The target was a PD-(D/E)XK nuclease domain-containing protein from Myxococcota, and the sequence used may cover just one of its domains.

Target sequence: MSGHDYRDSIAAYVLTNFGAHGLLVYKEVPLGTTIIGKRRRIDVLVRSKASGQALGIECKYQSTSGTTDEKIPYALQDLEAMWIPGCLAYAGSGWSTGVLHTLEGSRLAVRCEPDAKLARTKATEELDHVIASVFGLWDLVLPERCLVKPDGQQLTLPGSPLARAKPTKPASSKKTTG

The starting design was a 70-residue minibinder: SEFTAEELRDILAFYEDQLNEFVRQRAKNISPGNVDTVKFRSEDAAYSKRTFENMRESIEQVEQELEEAQ

The predicted pose of the binder on its target:
């Protein structure tokens, strides 16, 4: 898979899963200059039809080891400097351990590997969450079973031993704040 | 992929709206007054200039592509 193929898969994924929900998707959009003054095209631009919300996505794919370690810190710094919100979508198995640490520790980077069907999967979940956050689409992204129930003040951590006995139904409560 | 003229006009309108909003927000944030306000304006002006210039450059880039597509 080439870097162009990966960018195209990210754009197609977003269009397929979110285009009917008020988002427009463009590829290789002029977006000013980078932090070193070079003209830039953002790989994917997502914008809302109805609001001023937008997301710029840089796409990085590496299937084998290479010299991209130096490119990742620069790309993340450039995304922080963009005048629209940005993220870096990455995939492939060729990243060094140090670069993976950087990517996994960055709030701007998401692992995303769409399949040929462009279905929402675990492999695209991080990007889905960024899109939901930017455009207010959490009800589309989170399945109903993952929502906190009306008795949801009891966000039991995994490993609570009592959940296996039988559900006890305390009085319902609602939160109006996150 | 290649843009149609309609797509470029759409992106251009979006960028122009963003620039206008940026300018409006900057006008609201001016506070006259003391030494701290003067120092803040100095640093904020440099940030605003870089951001404004980058938005304008983005608009100019899209305008250039629109001219080529028509």
């Amino acid at each position: 898979m080439s870097g162009h193929d990966y960018r195209d898969s990210i754009a197609a994924y977003v269009l397929t899963n979110f285009g009917a929900h008020g988002l427009l998707v463009y590829k290789e959009v002029p977006l000013g200059t980078t932090i070193i003054g070079k003209r830039r095209r953002i790989d994917v631009l997502v914008r809302s039809k109805a609001s001023g919300q937008a997301l710029g996505i840089e796409c990085k794919y590496q299937s084998t080891s290479g010299t991209t370690d130096e490119k990742i810190p620069y790309a993340l710094q450039d995304l922080e400097a963009m005048w629209i919100p940005g993220c870096l979508a990455y995939a492939g198995s060729g990243w060094s351990t140090g670069v993976l640490h950087t990517l996994e520790g960055s709030r701007l980077a998401v692992r995303c590997e769409p399949d040929a069907k462009l279905a929402r999967t675990k492999a695209t979940e991080e990007l889905d969450h960024v899109i939901a956050s930017v455009f207010g689409l959490w009800d589309l992204v989170l399945p109903e079973r993952c929502l906190v129930k009306p008795d949801g003040q009891q966000l039991t951590l995994p490993g609570s031993p009592l959940a296996r006995a039988k559900p006890t139904k305390p009085a319902s409560s609602k939160k109006t704040t996150g | 992929s290649e843009f149609t003229a309609e797509e470029l006009r759409d992106i251009l309108a979006f960028y122009e709206d963003q620039l206008n909003e940026f300018v409006r927000q900057r006008a609201k944030n001016i506070s006259p007054g003391n030494v701290d306000t003067v120092k803040f304006r100095s640093e904020d002006a440099a940030y605003s200039k870089r951001t404004f210039e980058n938005m304008r450059e983005s608009i100019e880039q899209v305008e250039q592509e629109l001219e080529e597509a028509q």

The site lay mostly on the target's strands, taking in Y26 through T33 and the arginines R39, R40, R41 and R47. It extended to A54, the loop residues S51 through Q53 and W83, and a helix bearing R7 and D8. The binder's first helix met the target at Y26, V29, R47 and G52, its second ran along P30 through T33, and both reached W83.

The structures and binding outcomes described here were all computed predictions, and none was measured. Every mutation was in the binder, and each mutant was built on and compared with the baseline, the best design up to that point.

## Mutant 1: D10R/E57R

D10R/E57R reversed a charge on each helix. Binder D10 had hydrogen-bonded to target Y26 and formed a salt bridge with R47. Binder E57 had rested against target G32 and T33 and paired with R39.

The calculation strongly disfavored this mutant, and the baseline stayed. No reliable bound arrangement emerged, so the new contacts were unknown. Placing arginines opposite the target's arginines probably turned attraction into repulsion, though the two mutations could not be judged separately.

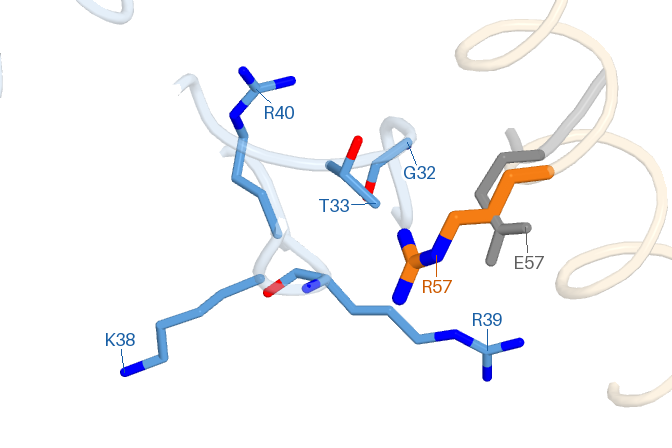
E57R, with the mutant laid onto the earlier design's pose near target G32, T33, R39 and R40; in the close-ups, the old side chain is gray, the new one orange and the target's residues blue. Throughout, dashed lines are the polar contacts of just the one model drawn; the text counts only contacts that most of the models share.

## Mutant 2: S58L

S58L replaced a small polar residue in the second helix. The serine had sat against target L31 and W83, hydrogen-bonding to W83 and to the backbone of G32.

This mutant was expected to be a weaker binder and was dropped. Leucine touched target P30, L31, G32 and W83, but it could make neither hydrogen bond, and the pose shifted. Binder Y15 lost contact with target L31 and W83, binder F14 moved from target G52 to L45 and I84, and binder T51 met target W83. The position seemed to suit a small hydroxyl-bearing side chain, with the bulkier leucine displacing its neighbors.

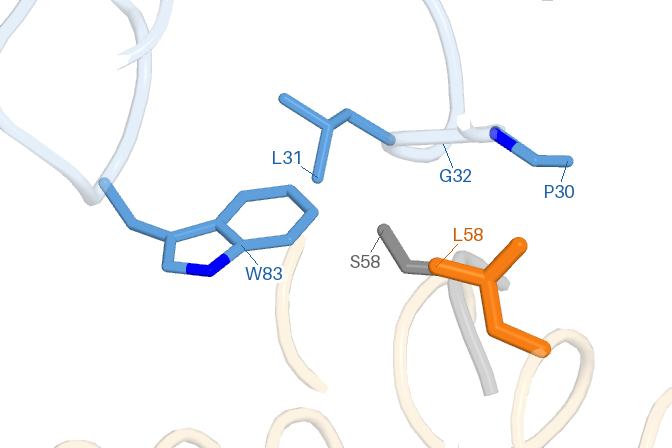
S58L beside target P30, L31, G32 and W83.

## Mutant 3: N54Q/Q64E

N54Q/Q64E altered the second helix. Binder N54 had touched target G32 and W83 and hydrogen-bonded to both the backbone and side chain of T33. Binder Q64 had only grazed target R39.

The mutant ranked higher and became the baseline. Q54 kept the hydrogen bonds to target T33 and the contact with W83, but no longer touched G32. E64 formed a salt bridge with target R39. Meanwhile, binder Q61 lost its hydrogen bond to the target's L31 backbone and its packing against G32. The added charge pair was a plausible source of the gain, but neither mutation was tested alone.

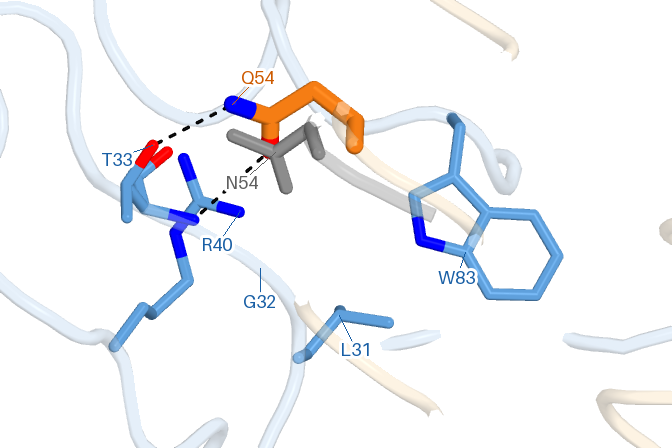
N54Q among target L31, G32, T33, R40 and W83.

## Mutant 4: F3L

F3L changed the loop before the first helix, where phenylalanine had lain against target Y26, E28 and V29.

The calculation favored it, so it joined N54Q/Q64E in the baseline. Leucine kept the contacts with target Y26 and V29 and gave up E28. Next to it, binder E2 gained a salt bridge with target R7, although it also came near the like-charged D8. The smaller side chain may have let the binder's N-terminus settle more comfortably while still covering the hydrophobic patch.

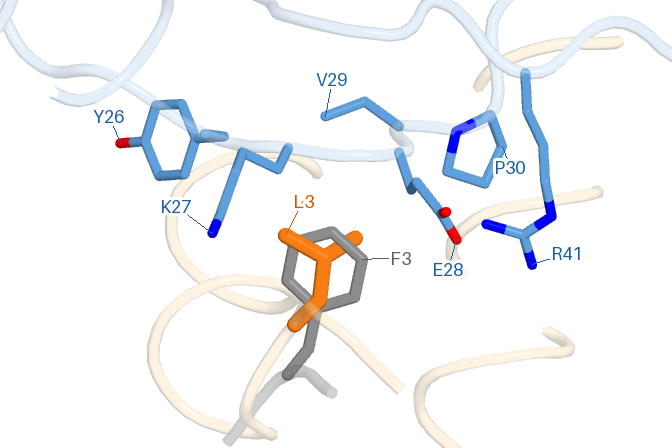
F3L near target Y26 through P30 and R41.

## Mutant 5: V62S/E64D

V62S/E64D affected the far end of the second helix. Binder V62 had made a hydrophobic contact with target P30, and E64 had held the salt bridge to target R39.

This mutant ranked far lower and was discarded. The calculation could not place it on the target with confidence. Serine may have left P30 poorly covered, and the shorter aspartate may have struggled to reach R39. Both residues also tend to form helices poorly. Since earlier designs had docked with a neutral glutamine at 64, a lost salt bridge alone seemed an insufficient explanation.

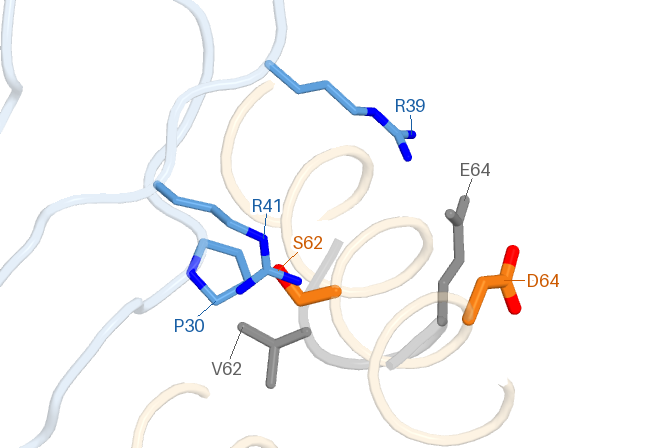
V62S/E64D, with the mutant laid onto the earlier design's pose beside target P30, R39 and R41.

## Mutant 6: Q61M

Q61M replaced a second-helix glutamine that had touched target P30 and R39 and hydrogen-bonded to the backbone of G32.

The ranking was essentially unchanged, and the baseline was kept. Methionine preserved the contacts with P30 and R39 without the hydrogen bond. Either that bond contributed little, or a similarly long, more hydrophobic side chain made up for it.

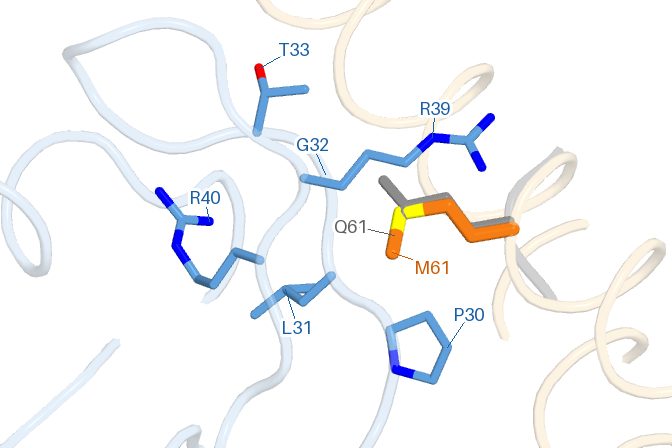
Q61M beside target P30 through T33, R39 and R40.

## Mutant 7: K39T

K39T lay in a binder loop, where the lysine had made no lasting contact with the target.

The calculation neither favored nor disfavored it, and it was not adopted. Threonine also stayed clear of the target. Binder Q61 regained its hydrogen bond to the target's L31 backbone and its packing against G32, which suggested that these contacts could come and go with little consequence.

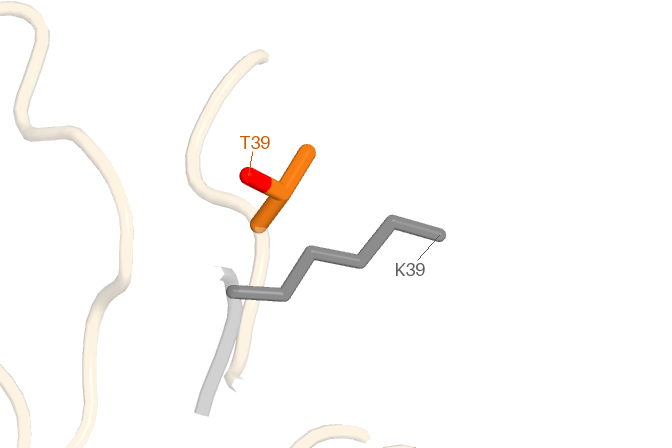
K39T, with no target residue close enough to be drawn.

## Mutant 8: A5I

A5I enlarged a first-helix residue that had not consistently touched the target.

Predicted binding stayed about the same, so the alanine remained. Isoleucine found no steady partner either, and its extra hydrophobic surface presumably had nothing on the target to cover.

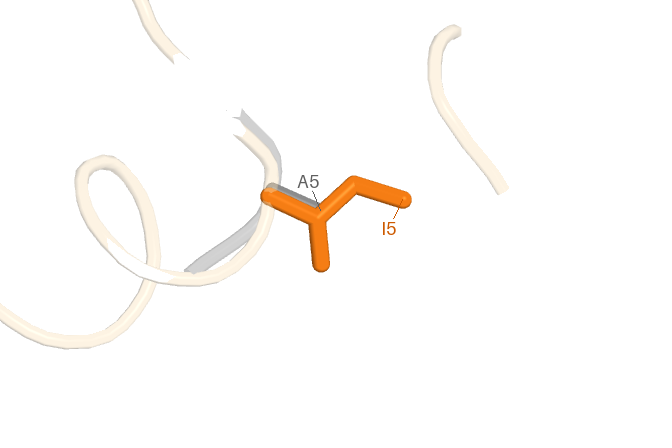
A5I, with no target residue within drawing range.

## Mutant 9: Q25E/Q61M

Q25E/Q61M combined a first-helix mutation with the methionine at 61. Binder Q25 had lain outside the interface, while Q61 had contacted target P30, R39 and the G32 backbone.

The pair ranked level with the baseline and was set aside. M61 again kept P30 and R39 while losing the hydrogen bond. E25 made no stable contact, so its negative charge was probably too remote from the target's arginines to help.

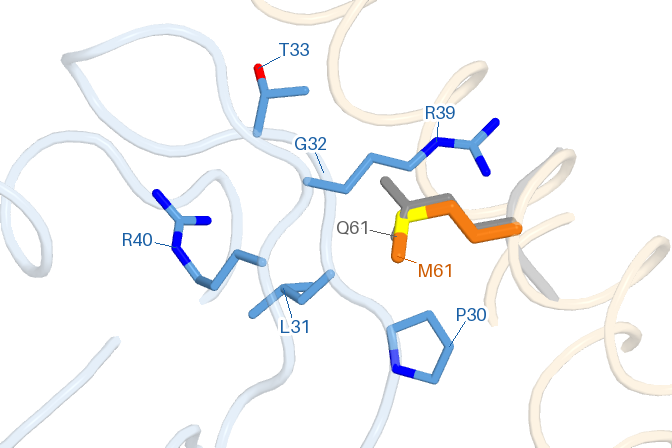
Q61M in the double mutant, near target P30 through T33, R39 and R40.

## Mutant 10: V35E/Q61M

V35E/Q61M changed a binder loop valine that had no steady target partner, along with the glutamine that had touched target P30 and R39 and bonded to G32.

No clear preference emerged from the calculation, and the baseline held. E35 remained off the interface, and M61 lay against target P30 and R39 as before. Added negative charge again appeared to do little without a partner nearby.

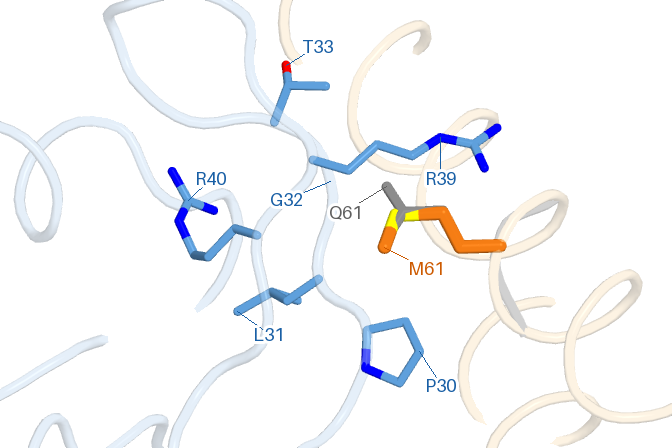
Q61M with target P30 through T33, R39 and R40 around it.

## Mutant 11: E2T/F52E

E2T/F52E changed the N-terminal loop and the second helix. Binder E2 had touched target R7, K27 and E28, forming salt bridges with R7 and K27 while sitting close to D8. Binder F52 had no persistent target contact.

This mutant was expected to bind about as well as the baseline and was not retained. T2 only brushed target K27 and E28, and E52 stayed out of the interface. The lost salt bridges may have been worth little at an exposed chain end, or relief from the repulsion with D8 may have offset them.

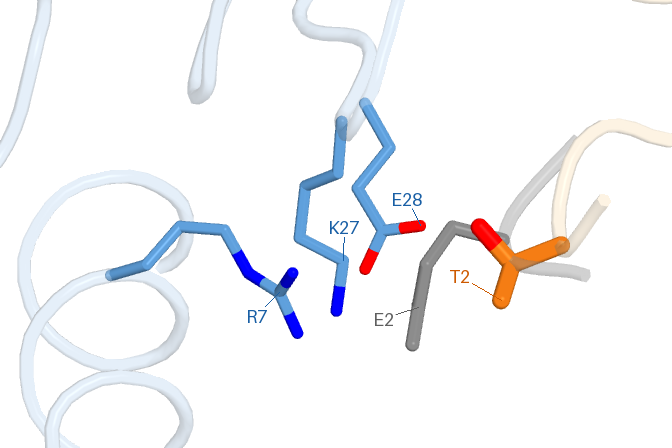
E2T near target R7, K27 and E28.

## Mutant 12: E57L/E60R

E57L/E60R removed two acids from the second helix. Binder E57 had touched target G32 and T33 and paired with R39, which binder E60 had only skimmed.

The mutant ranked neither higher nor lower to any clear degree, leaving the baseline in place. L57 still rested on target G32 and T33, and R60 made no steady contact. Binder Q61 recovered its extra contacts with target L31 and G32, while binder Q54 lost target W83. The salt bridge from 57 appeared dispensable here, perhaps because binder E64 still paired with R39.

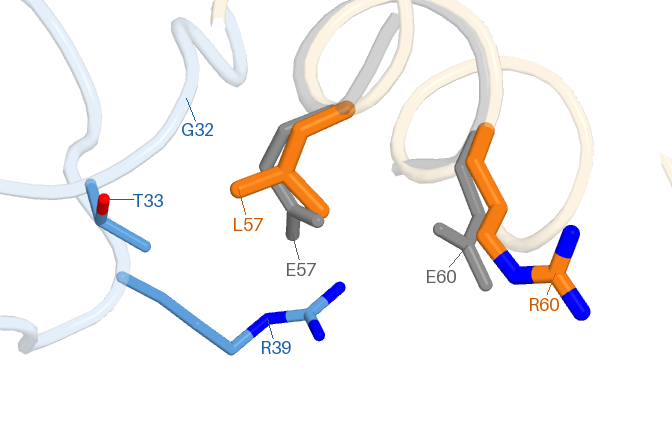
E57L/E60R beside target G32, T33 and R39.

## Mutant 13: E2T/E16R

E2T/E16R replaced binder E2, the salt-bridge partner of target R7 and K27, and reversed the charge of binder E16, a first-helix residue outside the interface.

The calculation was indifferent, and neither mutation was carried forward. T2 made only glancing contact with target K27 and E28, and R16 had no steady partner. Unlike D10R/E57R, this charge reversal did not face a target arginine, which probably explained why it was tolerated.

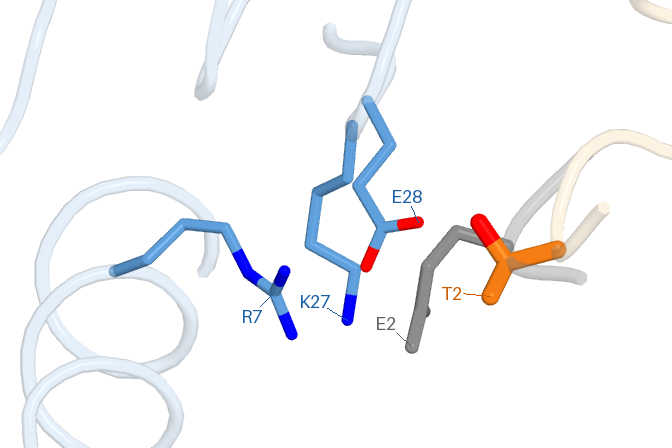
E2T in this mutant, shown with target R7, K27 and E28.

## Mutant 14: E2L/F14Y

E2L/F14Y again removed the glutamate that had paired with target R7 and K27. It also added a hydroxyl to binder F14, whose ring had lain against target R47, G52 and A54.

Expected binding was little changed, and the baseline stood. L2 rested against target K27 and E28. Y14 kept the ring's contacts and added a hydrogen bond to the target's G52 backbone. Binder Q61 regained its contacts with target L31 and G32, and binder Q54 slipped off target W83. The new hydrogen bond may merely have replaced one to water, although the paired mutations could have masked each other.

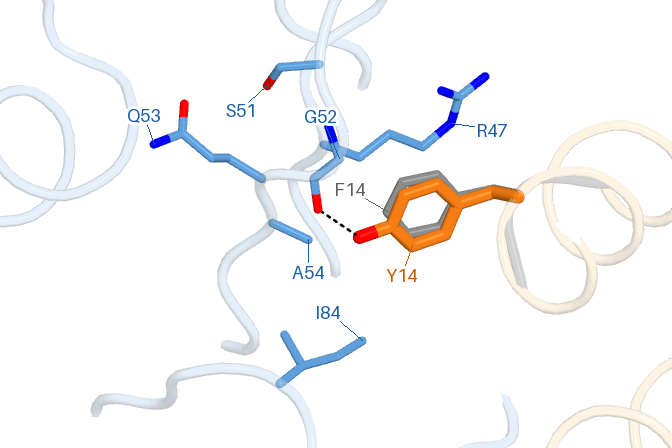
F14Y among target R47, S51 through A54, and I84.

## Mutant 15: E2T/E57A

E2T/E57A took away the salt bridges from binder E2 to target R7 and K27 and from binder E57 to target R39. E57 had also covered target G32 and T33.

It ranked alongside the baseline and was not kept. T2 lightly touched target K27 and E28, A57 scarcely reached G32, and binder Q61 again picked up its contacts with target L31 and G32. Neither glutamate appeared essential, and position 57 seemed not to need a large side chain.

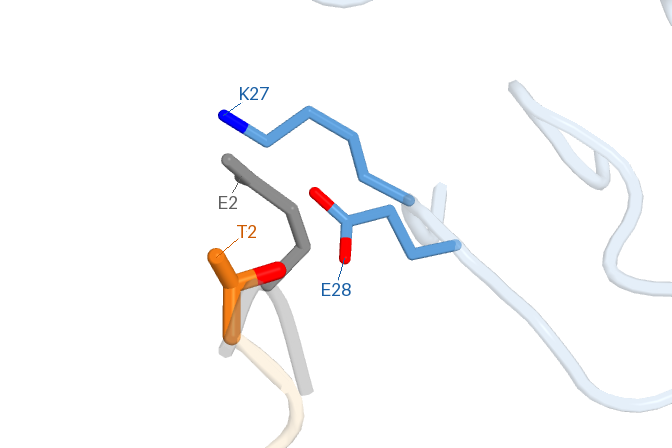
E2T near target K27 and E28, with the old binder laid onto the new pose.

## Mutant 16: E57L

E57L alone replaced the glutamate that had touched target G32 and T33 and paired with R39.

The calculation rated it much the same as the baseline, which was retained. Leucine made only slight contact with G32 and T33, while binder Q61 regained its contacts with target L31 and G32. This single mutation supported the view that the charge at 57 could be spared, at least with binder E64 present.

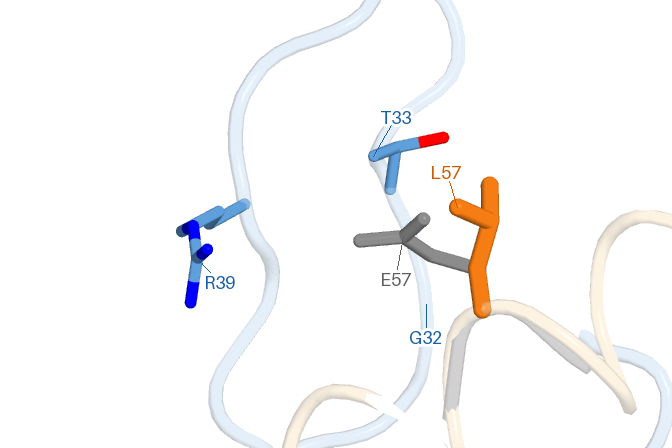
E57L next to target G32, T33 and R39.

## The final design

The best design was mutant 4, carrying F3L/N54Q/Q64E. It ranked far higher than the start, and its interface was predicted with confidence.

Final sequence: SELTAEELRDILAFYEDQLNEFVRQRAKNISPGNVDTVKFRSEDAAYSKRTFEQMRESIEQVEEELEEAQ

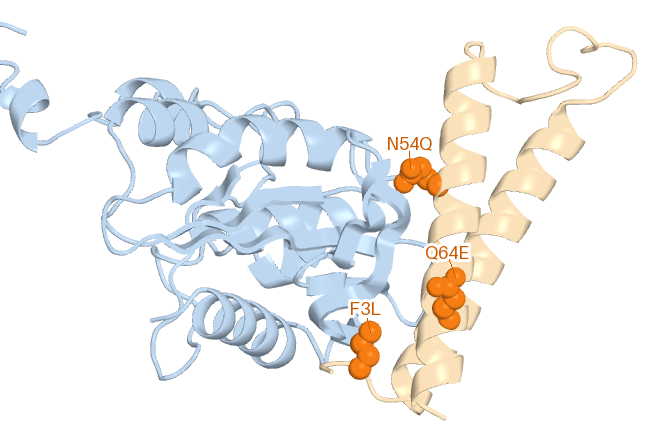
The whole final complex, with the target pale blue, the binder pale orange and the side chains that differ from the start shown as orange spheres.

## What the target wanted

The predictions favored hydrophobic cover over the target's strands, with leucine preferred to phenylalanine at binder position 3. L3 and I11 covered target Y26 and V29, and binder V62 covered P30. Either phenylalanine or tyrosine at binder 14 fitted against target R47, G52 and A54. Binder Y15, Q18 and M55 gathered around target W83, though they were never varied.

Along target G32 and T33, the favored design used polar side chains. Serine at binder 58 hydrogen-bonded to the G32 backbone and W83, and glutamine at 54 bonded to T33. Acids faced the target's arginines, with binder E64 paired to R39 and E65 to R41, although E64 was only introduced together with Q54 and position 65 was not tested. Binder positions 2, 57 and 61 accepted uncharged or hydrophobic replacements, and mutations away from the interface made no evident difference.

The predictions argued against a bulky hydrophobic residue at binder 58, arginines together at 10 and 57, and the combined shortening of 62 and 64 to serine and aspartate.